The target was a stress responsive A/B barrel domain from Cyclonatronum.

Target sequence: MKQSMILHSVYFYFKTDTPEEIFEQQRERIFELNNQLSVVQLTFAGPPAGIERDVVDNSYGMSLHMLFQDEADLNTYQQHELHQKFVADFKPYWTSIKVYDTSV

Starting nanobody, numbered sequentially along the chain: QVQLQESGGGLVQAGGSLRLSCAASGNIGTVSWYGWYRQAPGKEREFVAGIYGEQLKYADSVKGRFTISRDNAKNTVYLQMNSLKPEDTAVYYCAAVDFVRLSSYWGQGTQVTVSS

Here is the predicted structure of the unmutated complex.
Amino acid sequence: MKQSMILHSVYFYFKTDTPEEIFEQQRERIFELNNQLSVVQLTFAGPPAGIERDVVDNSYGMSLHMLFQDEADLNTYQQHELHQKFVADFKPYWTSIKVYDTSV
Amino acid sequence: QVQLQESGGGLVQAGGSLRLSCAASGNIGTVSWYGWYRQAPGKEREFVAGIYGEQLKYADSVKGRFTISRDNAKNTVYLQMNSLKPEDTAVYYCAAVDFVRLSSYWGQGTQVTVSS
Repeated sequence: MKQSMILHSVYFYFKTDTPEEIFEQQRERIFELNNQLSVVQLTFAGPPAGIERDVVDNSYGMSLHMLFQDEADLNTYQQHELHQKFVADFKPYWTSIKVYDTSV
Repeated sequence: QVQLQESGGGLVQAGGSLRLSCAASGNIGTVSWYGWYRQAPGKEREFVAGIYGEQLKYADSVKGRFTISRDNAKNTVYLQMNSLKPEDTAVYYCAAVDFVRLSSYWGQGTQVTVSS
């Protein structure tokens, strides 16, 4: 039986004057979530590439992309205490986030 | 069209080893992620190991005992399973993801039975 996986993509928009070390600290924590949570099957995280075209949004400060087997595993990740601590630690630096969950 | 075919399963005593193979064929040029999953009777399917380029991932229950690898020339992904335990008994499935076509593919599975 085929079952769609989920590519979970999050784009973080940061407050003006966010200290530079926060970006690296957040990226390191994202990969620590990957290392500690078996439901996360693949992770990419980093800043905009900075390609200048009219349709390219370079105004976020960091994105993450994680692969999950299904929605149940995505929910397990989102409810996990390590993820909740990640959000609590870094949310004060964000103005907004955009989340896109792609079926694969 | 991507086809995945697992092989190498069987019956083995606890402490033994098996190597599973997943041969990928068809339109695989943009397939970039491969993984192994397993499902024991009455349980949900669980992730075992994944490979994307040099990025490797293992479930906690298999770290140090199982190794995922890929032979690009043969379009085959392997799962070397050492120090097998009865709780490793399951049907093992190979999976692949094509991030260009946004599709995932699954094999039919191979049975691994570990007797005590």

All structures here were predicted, and every verdict on binding was computed from their interfaces rather than measured.

With S32G, W33F and S103K, the binder's predicted hold on the target tightened greatly. In CDR1, W33 had rested against target M5, L42 and L67; the smaller F33 kept the leucines and met Q41 instead of M5. Binder position 32 made no steady contact and position 103 only grazed target V104, so the new ring was a plausible, though unisolated, cause. This candidate became the working design.

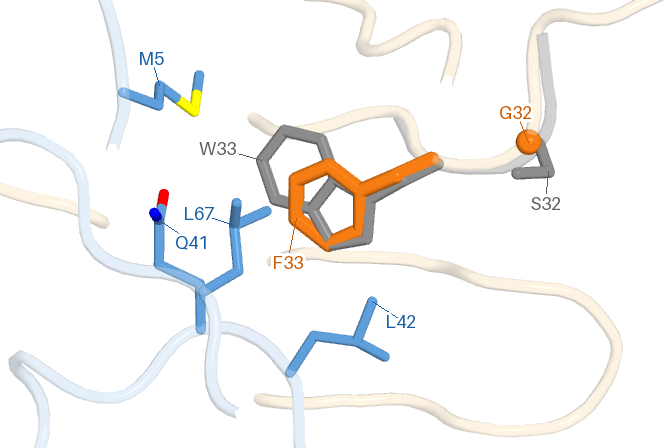
W33F and S32G near target M5, Q41, L42 and L67, with old side chains gray, new ones orange and target residues blue. The close-ups each come from a single predicted structure, whose polar contacts are dashed; the text counts only contacts that most of the models share.

The computed effect of F33N, judged against the working design, was a large reduction in binding. No reliable pose emerged. A small polar amide was presumably a poor substitute for a ring covering target L42 and L67.

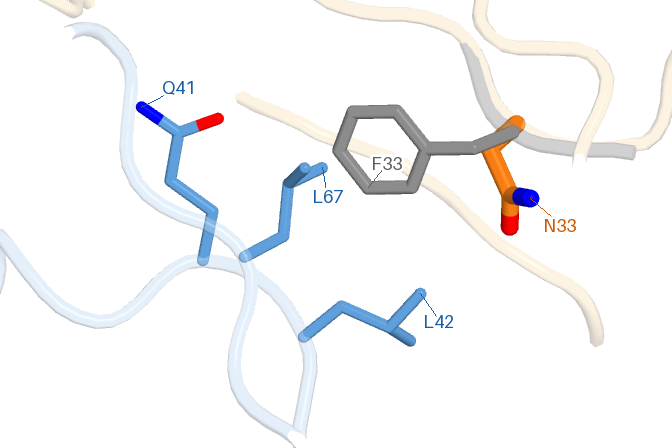
F33N with target Q41, L42 and L67.

Modelled with the target, the Q55R, K57N and R101K candidate seemed a much weaker binder. In CDR2, K57 had hydrogen-bonded to the backbone of target N34, L37 and V40, whereas the shorter asparagine bonded to N34 and the Q41 backbone. Binder R55 gained a bond to the target T43 backbone, and position 101 made no steady contact. Losing the lysine's network was the likeliest cost.

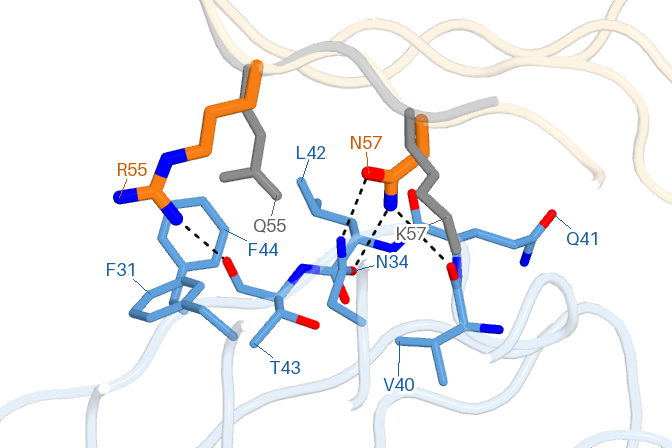
K57N and Q55R with target N34, V40, Q41, T43 and F44.

The K57T and L102F candidate was expected to bind far more weakly than the working design. Threonine bonded to the target Q41 backbone but lost the lysine's bonds, while F102 in CDR3 added contact with target T102. Suspicion again fell on shortening position 57.

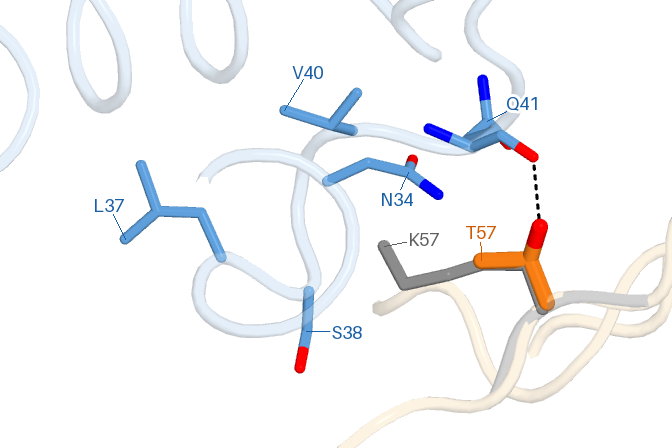
K57T with target N34, L37, V40 and Q41.

Together, I28T, Q55I and L102A seemed to diminish predicted affinity. Binder position 28 had no steady partner, and I55 added target F44 to its contact with L42. Alanine at 102, however, only skimmed target S103 and V104, where leucine had nestled against V104, so lost nonpolar cover may have contributed.

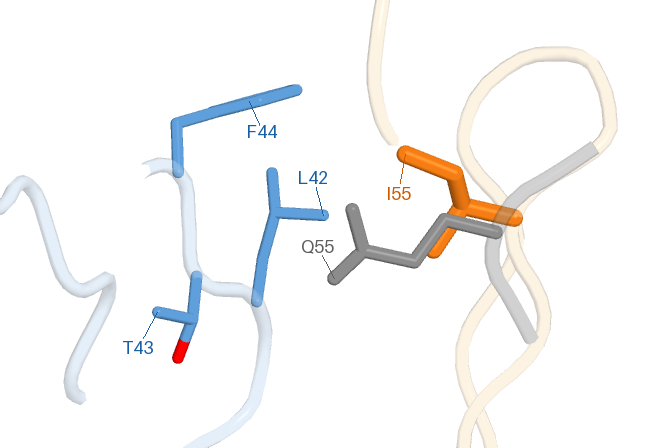
Q55I with target L42, T43 and F44.

With Q55L, F99H and S104W, the predicted hold loosened sharply, and no dependable complex formed. In CDR3, F99 had covered target L7, L42 and L67, and S104 had bonded to the target V104 backbone. A more polar ring or a bulky replacement for serine could each have been disruptive.

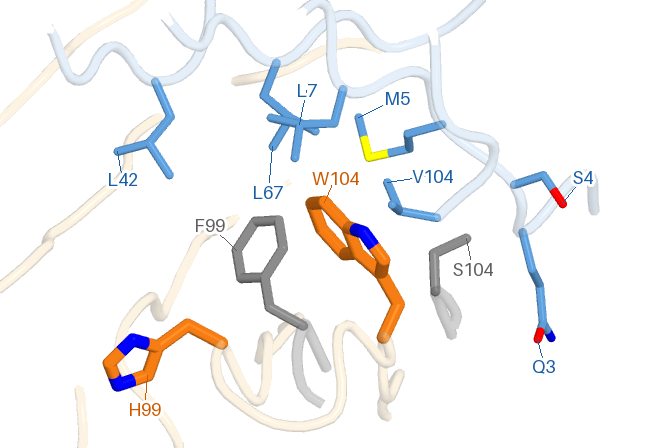
S104W and F99H with target M5, L7, L42, L67 and V104.

The predicted effect of Y52W, A59L and S104M was a large loss of binding. Binder Y52 had lain against target L42 and F44, A59 near S38, and S104 against M5. All three side chains grew, but without a trustworthy pose, crowding remained a guess.

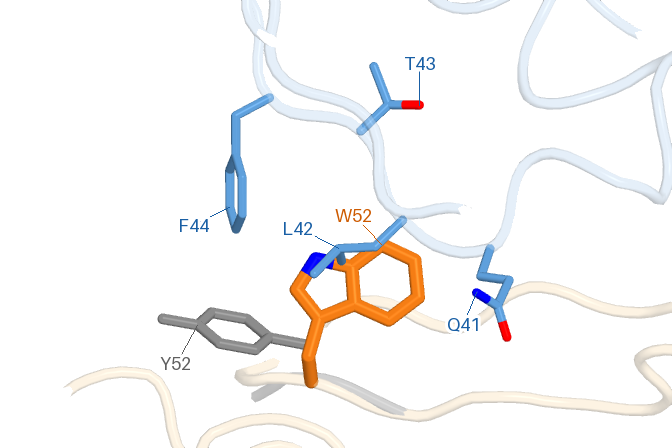
Y52W laid onto the earlier design's pose, with target L42 and F44.

In the modelled complex, the Q55R and K103I candidate appeared a stronger binder. Glutamine had leaned on target L42; arginine bonded to the T43 backbone and lay against F44, while position 103 still only brushed target V104. Both mutations entered the working design. R55 had made the same contacts alongside K57N, which strengthened the case against that asparagine.

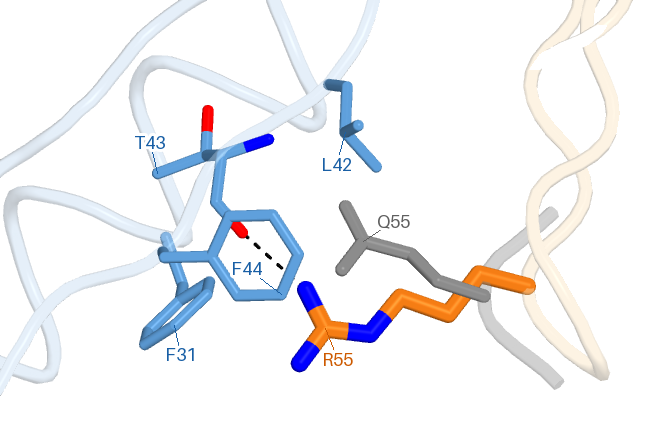
Q55R with target L42, T43 and F44.

The F33G and A59I candidate was predicted to bind far less well. Glycine left only faint contact with target L42 and F44, and I59 found no steady partner. Binder R55 also lost its bond to target T43, and binder E44 came near the like-charged target D70, suggesting that the disturbance had spread.

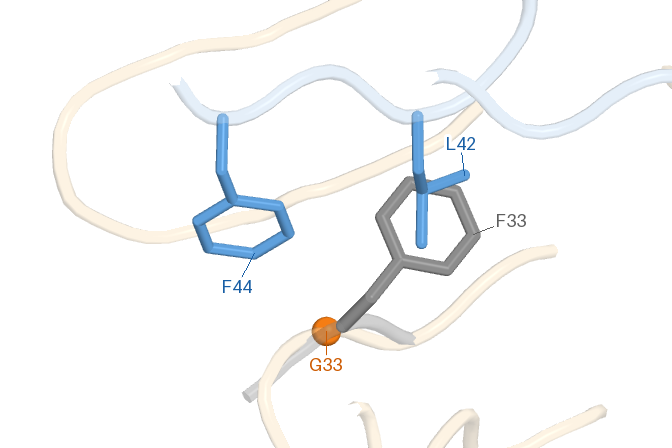
F33G with target L42 and F44, the old binder laid onto the new pose.

F33I, A59T and I103V appeared to cut computed affinity severely, leaving no credible pose. Binder positions 59 and 103 had touched the target only lightly, so suspicion fell on F33I: a branched side chain may not reproduce a flat ring's fit.

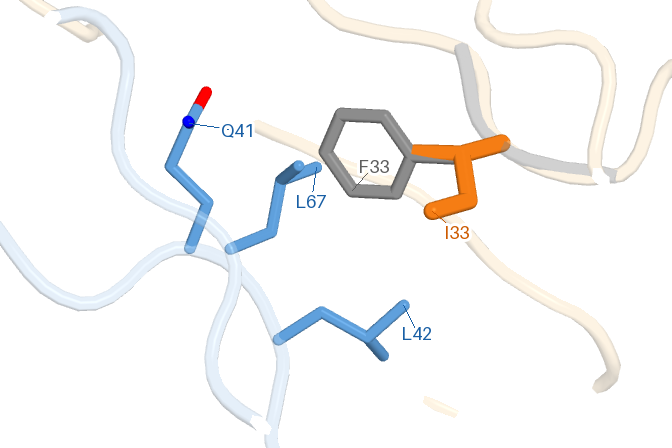
F33I laid onto the earlier design's pose, with target Q41, L42 and L67.

With F99T alone, the modelled hold loosened drastically, and the binder could not be placed with confidence. Small, polar threonine presumably could not cover target L7, L42 and L67 as phenylalanine had.

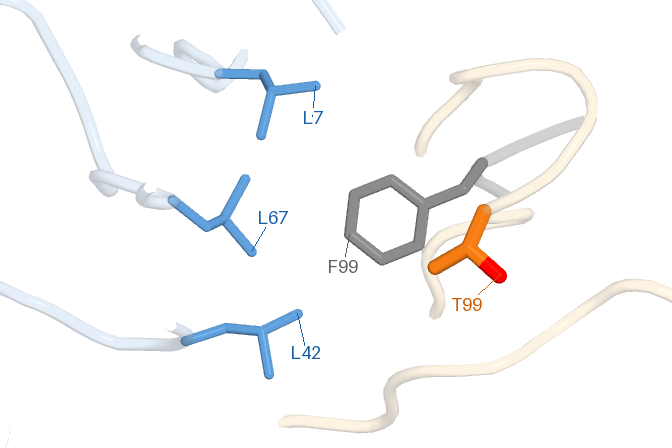
F99T with target L7, L42 and L67.

The effect of F33W and I103W was a steep drop in predicted binding. W33 traded target Q41 for M5 again, and W103 reached target K2, but binder F99 lost L67. The larger ring at 33 may have crowded its neighbor on the shared leucines, although the mutations were not separated.

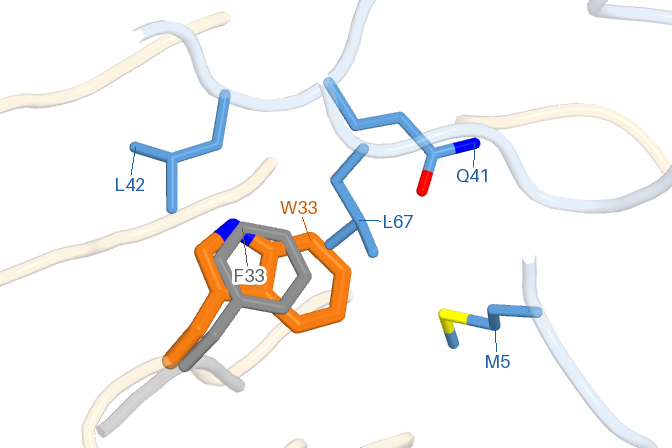
F33W with target M5, Q41, L42 and L67.

The modelled R55M, K57Q and F99M candidate looked a much weaker binder. M55 lay against target L42 and F44 without the T43 bond. Q57 kept backbone bonds to target N34 and V40 but lost L37, along with the lysine's charge. M99 only grazed target L42 and F44, so any of these losses could have mattered.

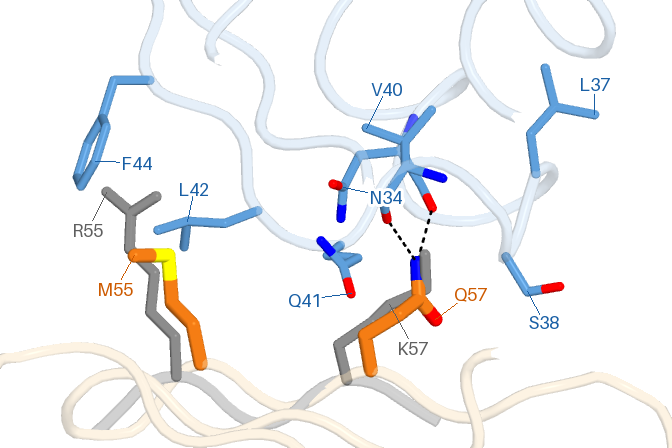
K57Q and R55M with target N34, L37, V40, L42 and F44.

The K57Y, F99A and S104I candidate was expected to fall far below the working design in binding, and it yielded no reliable pose. It removed the binder's backbone-bonding lysine, its CDR3 ring and a serine hydroxyl at once, so blame could not be apportioned.

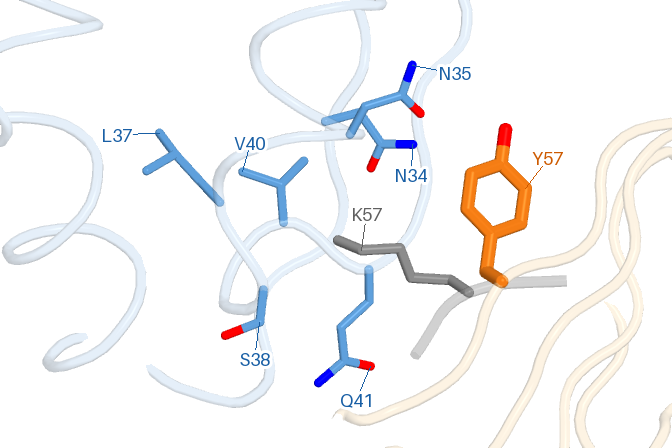
K57Y with target N34, L37, V40 and Q41.

R55N, F99R and S104F seemed to lower predicted affinity greatly. The pose shifted: N55 had no steady partner, R99 lay against target F44 instead of the leucines, and F104 met target L67 and V104 without serine's backbone bond. The nonpolar leucine patch was probably inhospitable to a charged side chain.

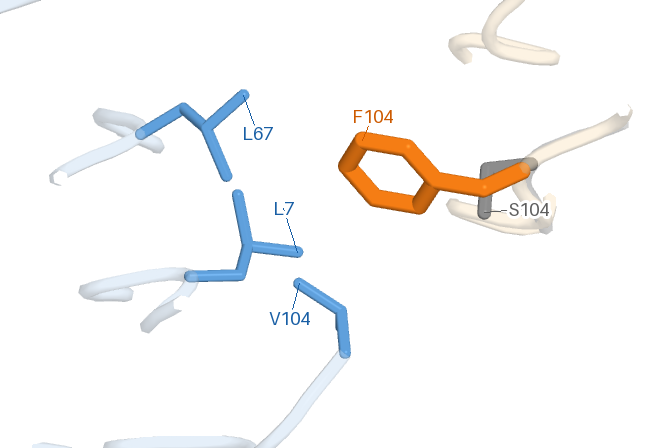
S104F with target L7, L67 and V104, the old binder laid onto the new pose.

With F33I and K57R, the computed hold slackened greatly, and no convincing complex was found. Arginine kept the charge at binder position 57 but changed its shape. Because F33I had already featured in a similar result, this said little about arginine itself.

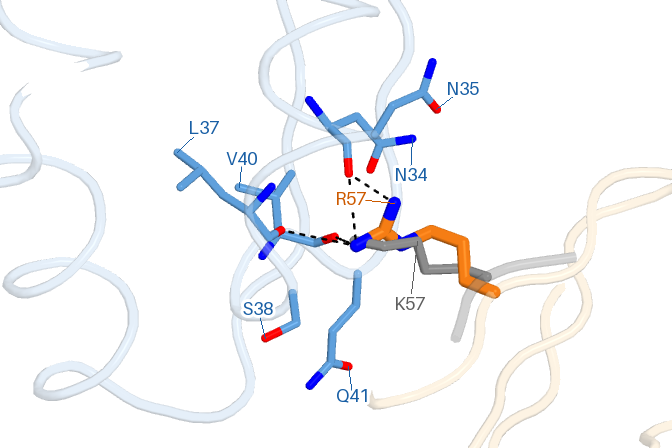
K57R with target N34, L37, V40 and Q41.

The predicted effect of A59R on binding was an improvement. Alanine in CDR2 had scarcely reached target S38, whereas arginine settled against it, probably because its long, flexible chain could span the gap to that polar loop residue. The mutation joined the working design.

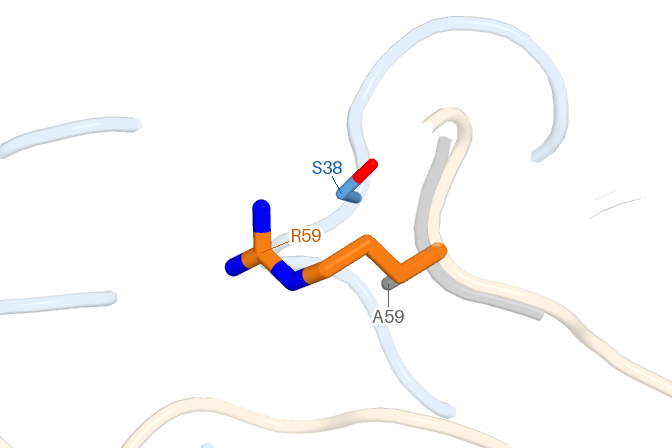
A59R with target S38.

The F99Y and S104T candidate, once modelled, seemed a far weaker binder and had no dependable pose. Both mutations were small. One added a hydroxyl to the ring that had faced the target's leucines, and the other added a methyl where serine had bonded to the backbone of target Q3 and V104. Either site may have had little tolerance.

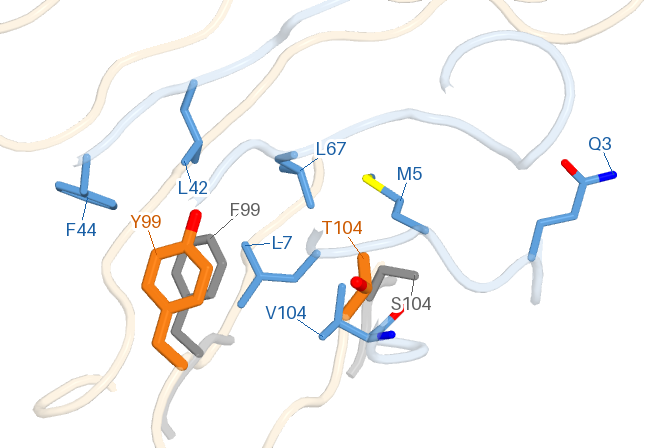
S104T and F99Y with target Q3, L7, L42, L67 and V104.

The L102F candidate was expected to bind on par with the working design. Phenylalanine kept target V104 and added L7 and T102, but these extra contacts brought no evident gain, and the leucine stayed. In hindsight, this pointed to K57T as the costly mutation in their earlier pairing.

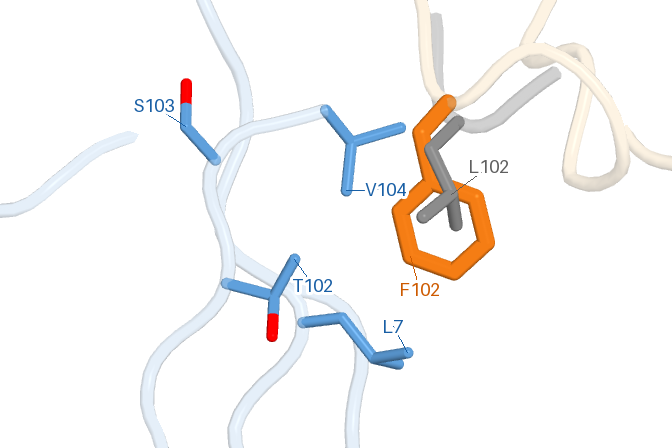
L102F with target L7, T102 and V104.

The best design overall carried S32G, W33F, Q55R, A59R and S103I. It had a confidently modelled interface and was predicted to bind far better than the start.

Final sequence: QVQLQESGGGLVQAGGSLRLSCAASGNIGTVGFYGWYRQAPGKEREFVAGIYGERLKYRDSVKGRFTISRDNAKNTVYLQMNSLKPEDTAVYYCAAVDFVRLISYWGQGTQVTVSS

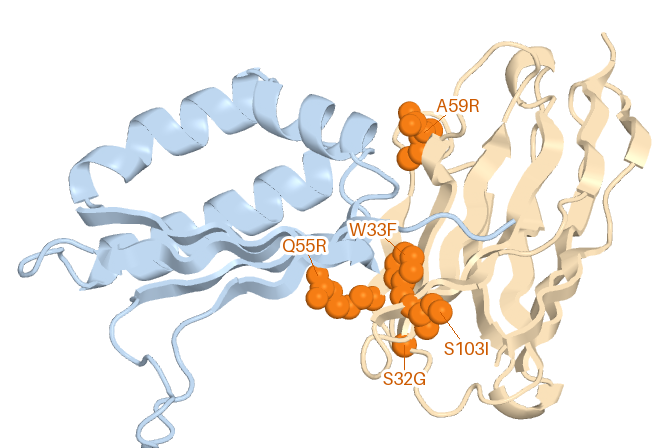
The final complex, with the target pale blue, the binder pale orange and side chains that differ from the start as orange spheres.

The predictions favored phenylalanine at binder positions 33 and 99, covering the nonpolar strand surface formed by target L7, L42 and L67. Beside this patch they favored lysine at 57 for the backbone of target N34, L37 and V40, arginine at 59 against target S38, and, on less isolated evidence, arginine at 55 for the target T43 backbone. Binder position 102 accepted leucine or phenylalanine against target V104. Serine at 104 and tyrosine at 52 looked worth keeping, though they were only ever replaced alongside other mutations. Framework Y37, R45, F47 and W106 also contacted the target but went untested.

The predictions disfavored small or polar replacements for either phenylalanine and, more tentatively, shortening K57 or enlarging S104. Added contact alone did not ensure better predicted binding, particularly when it came at the expense of the aromatic cover or the backbone hydrogen bonds.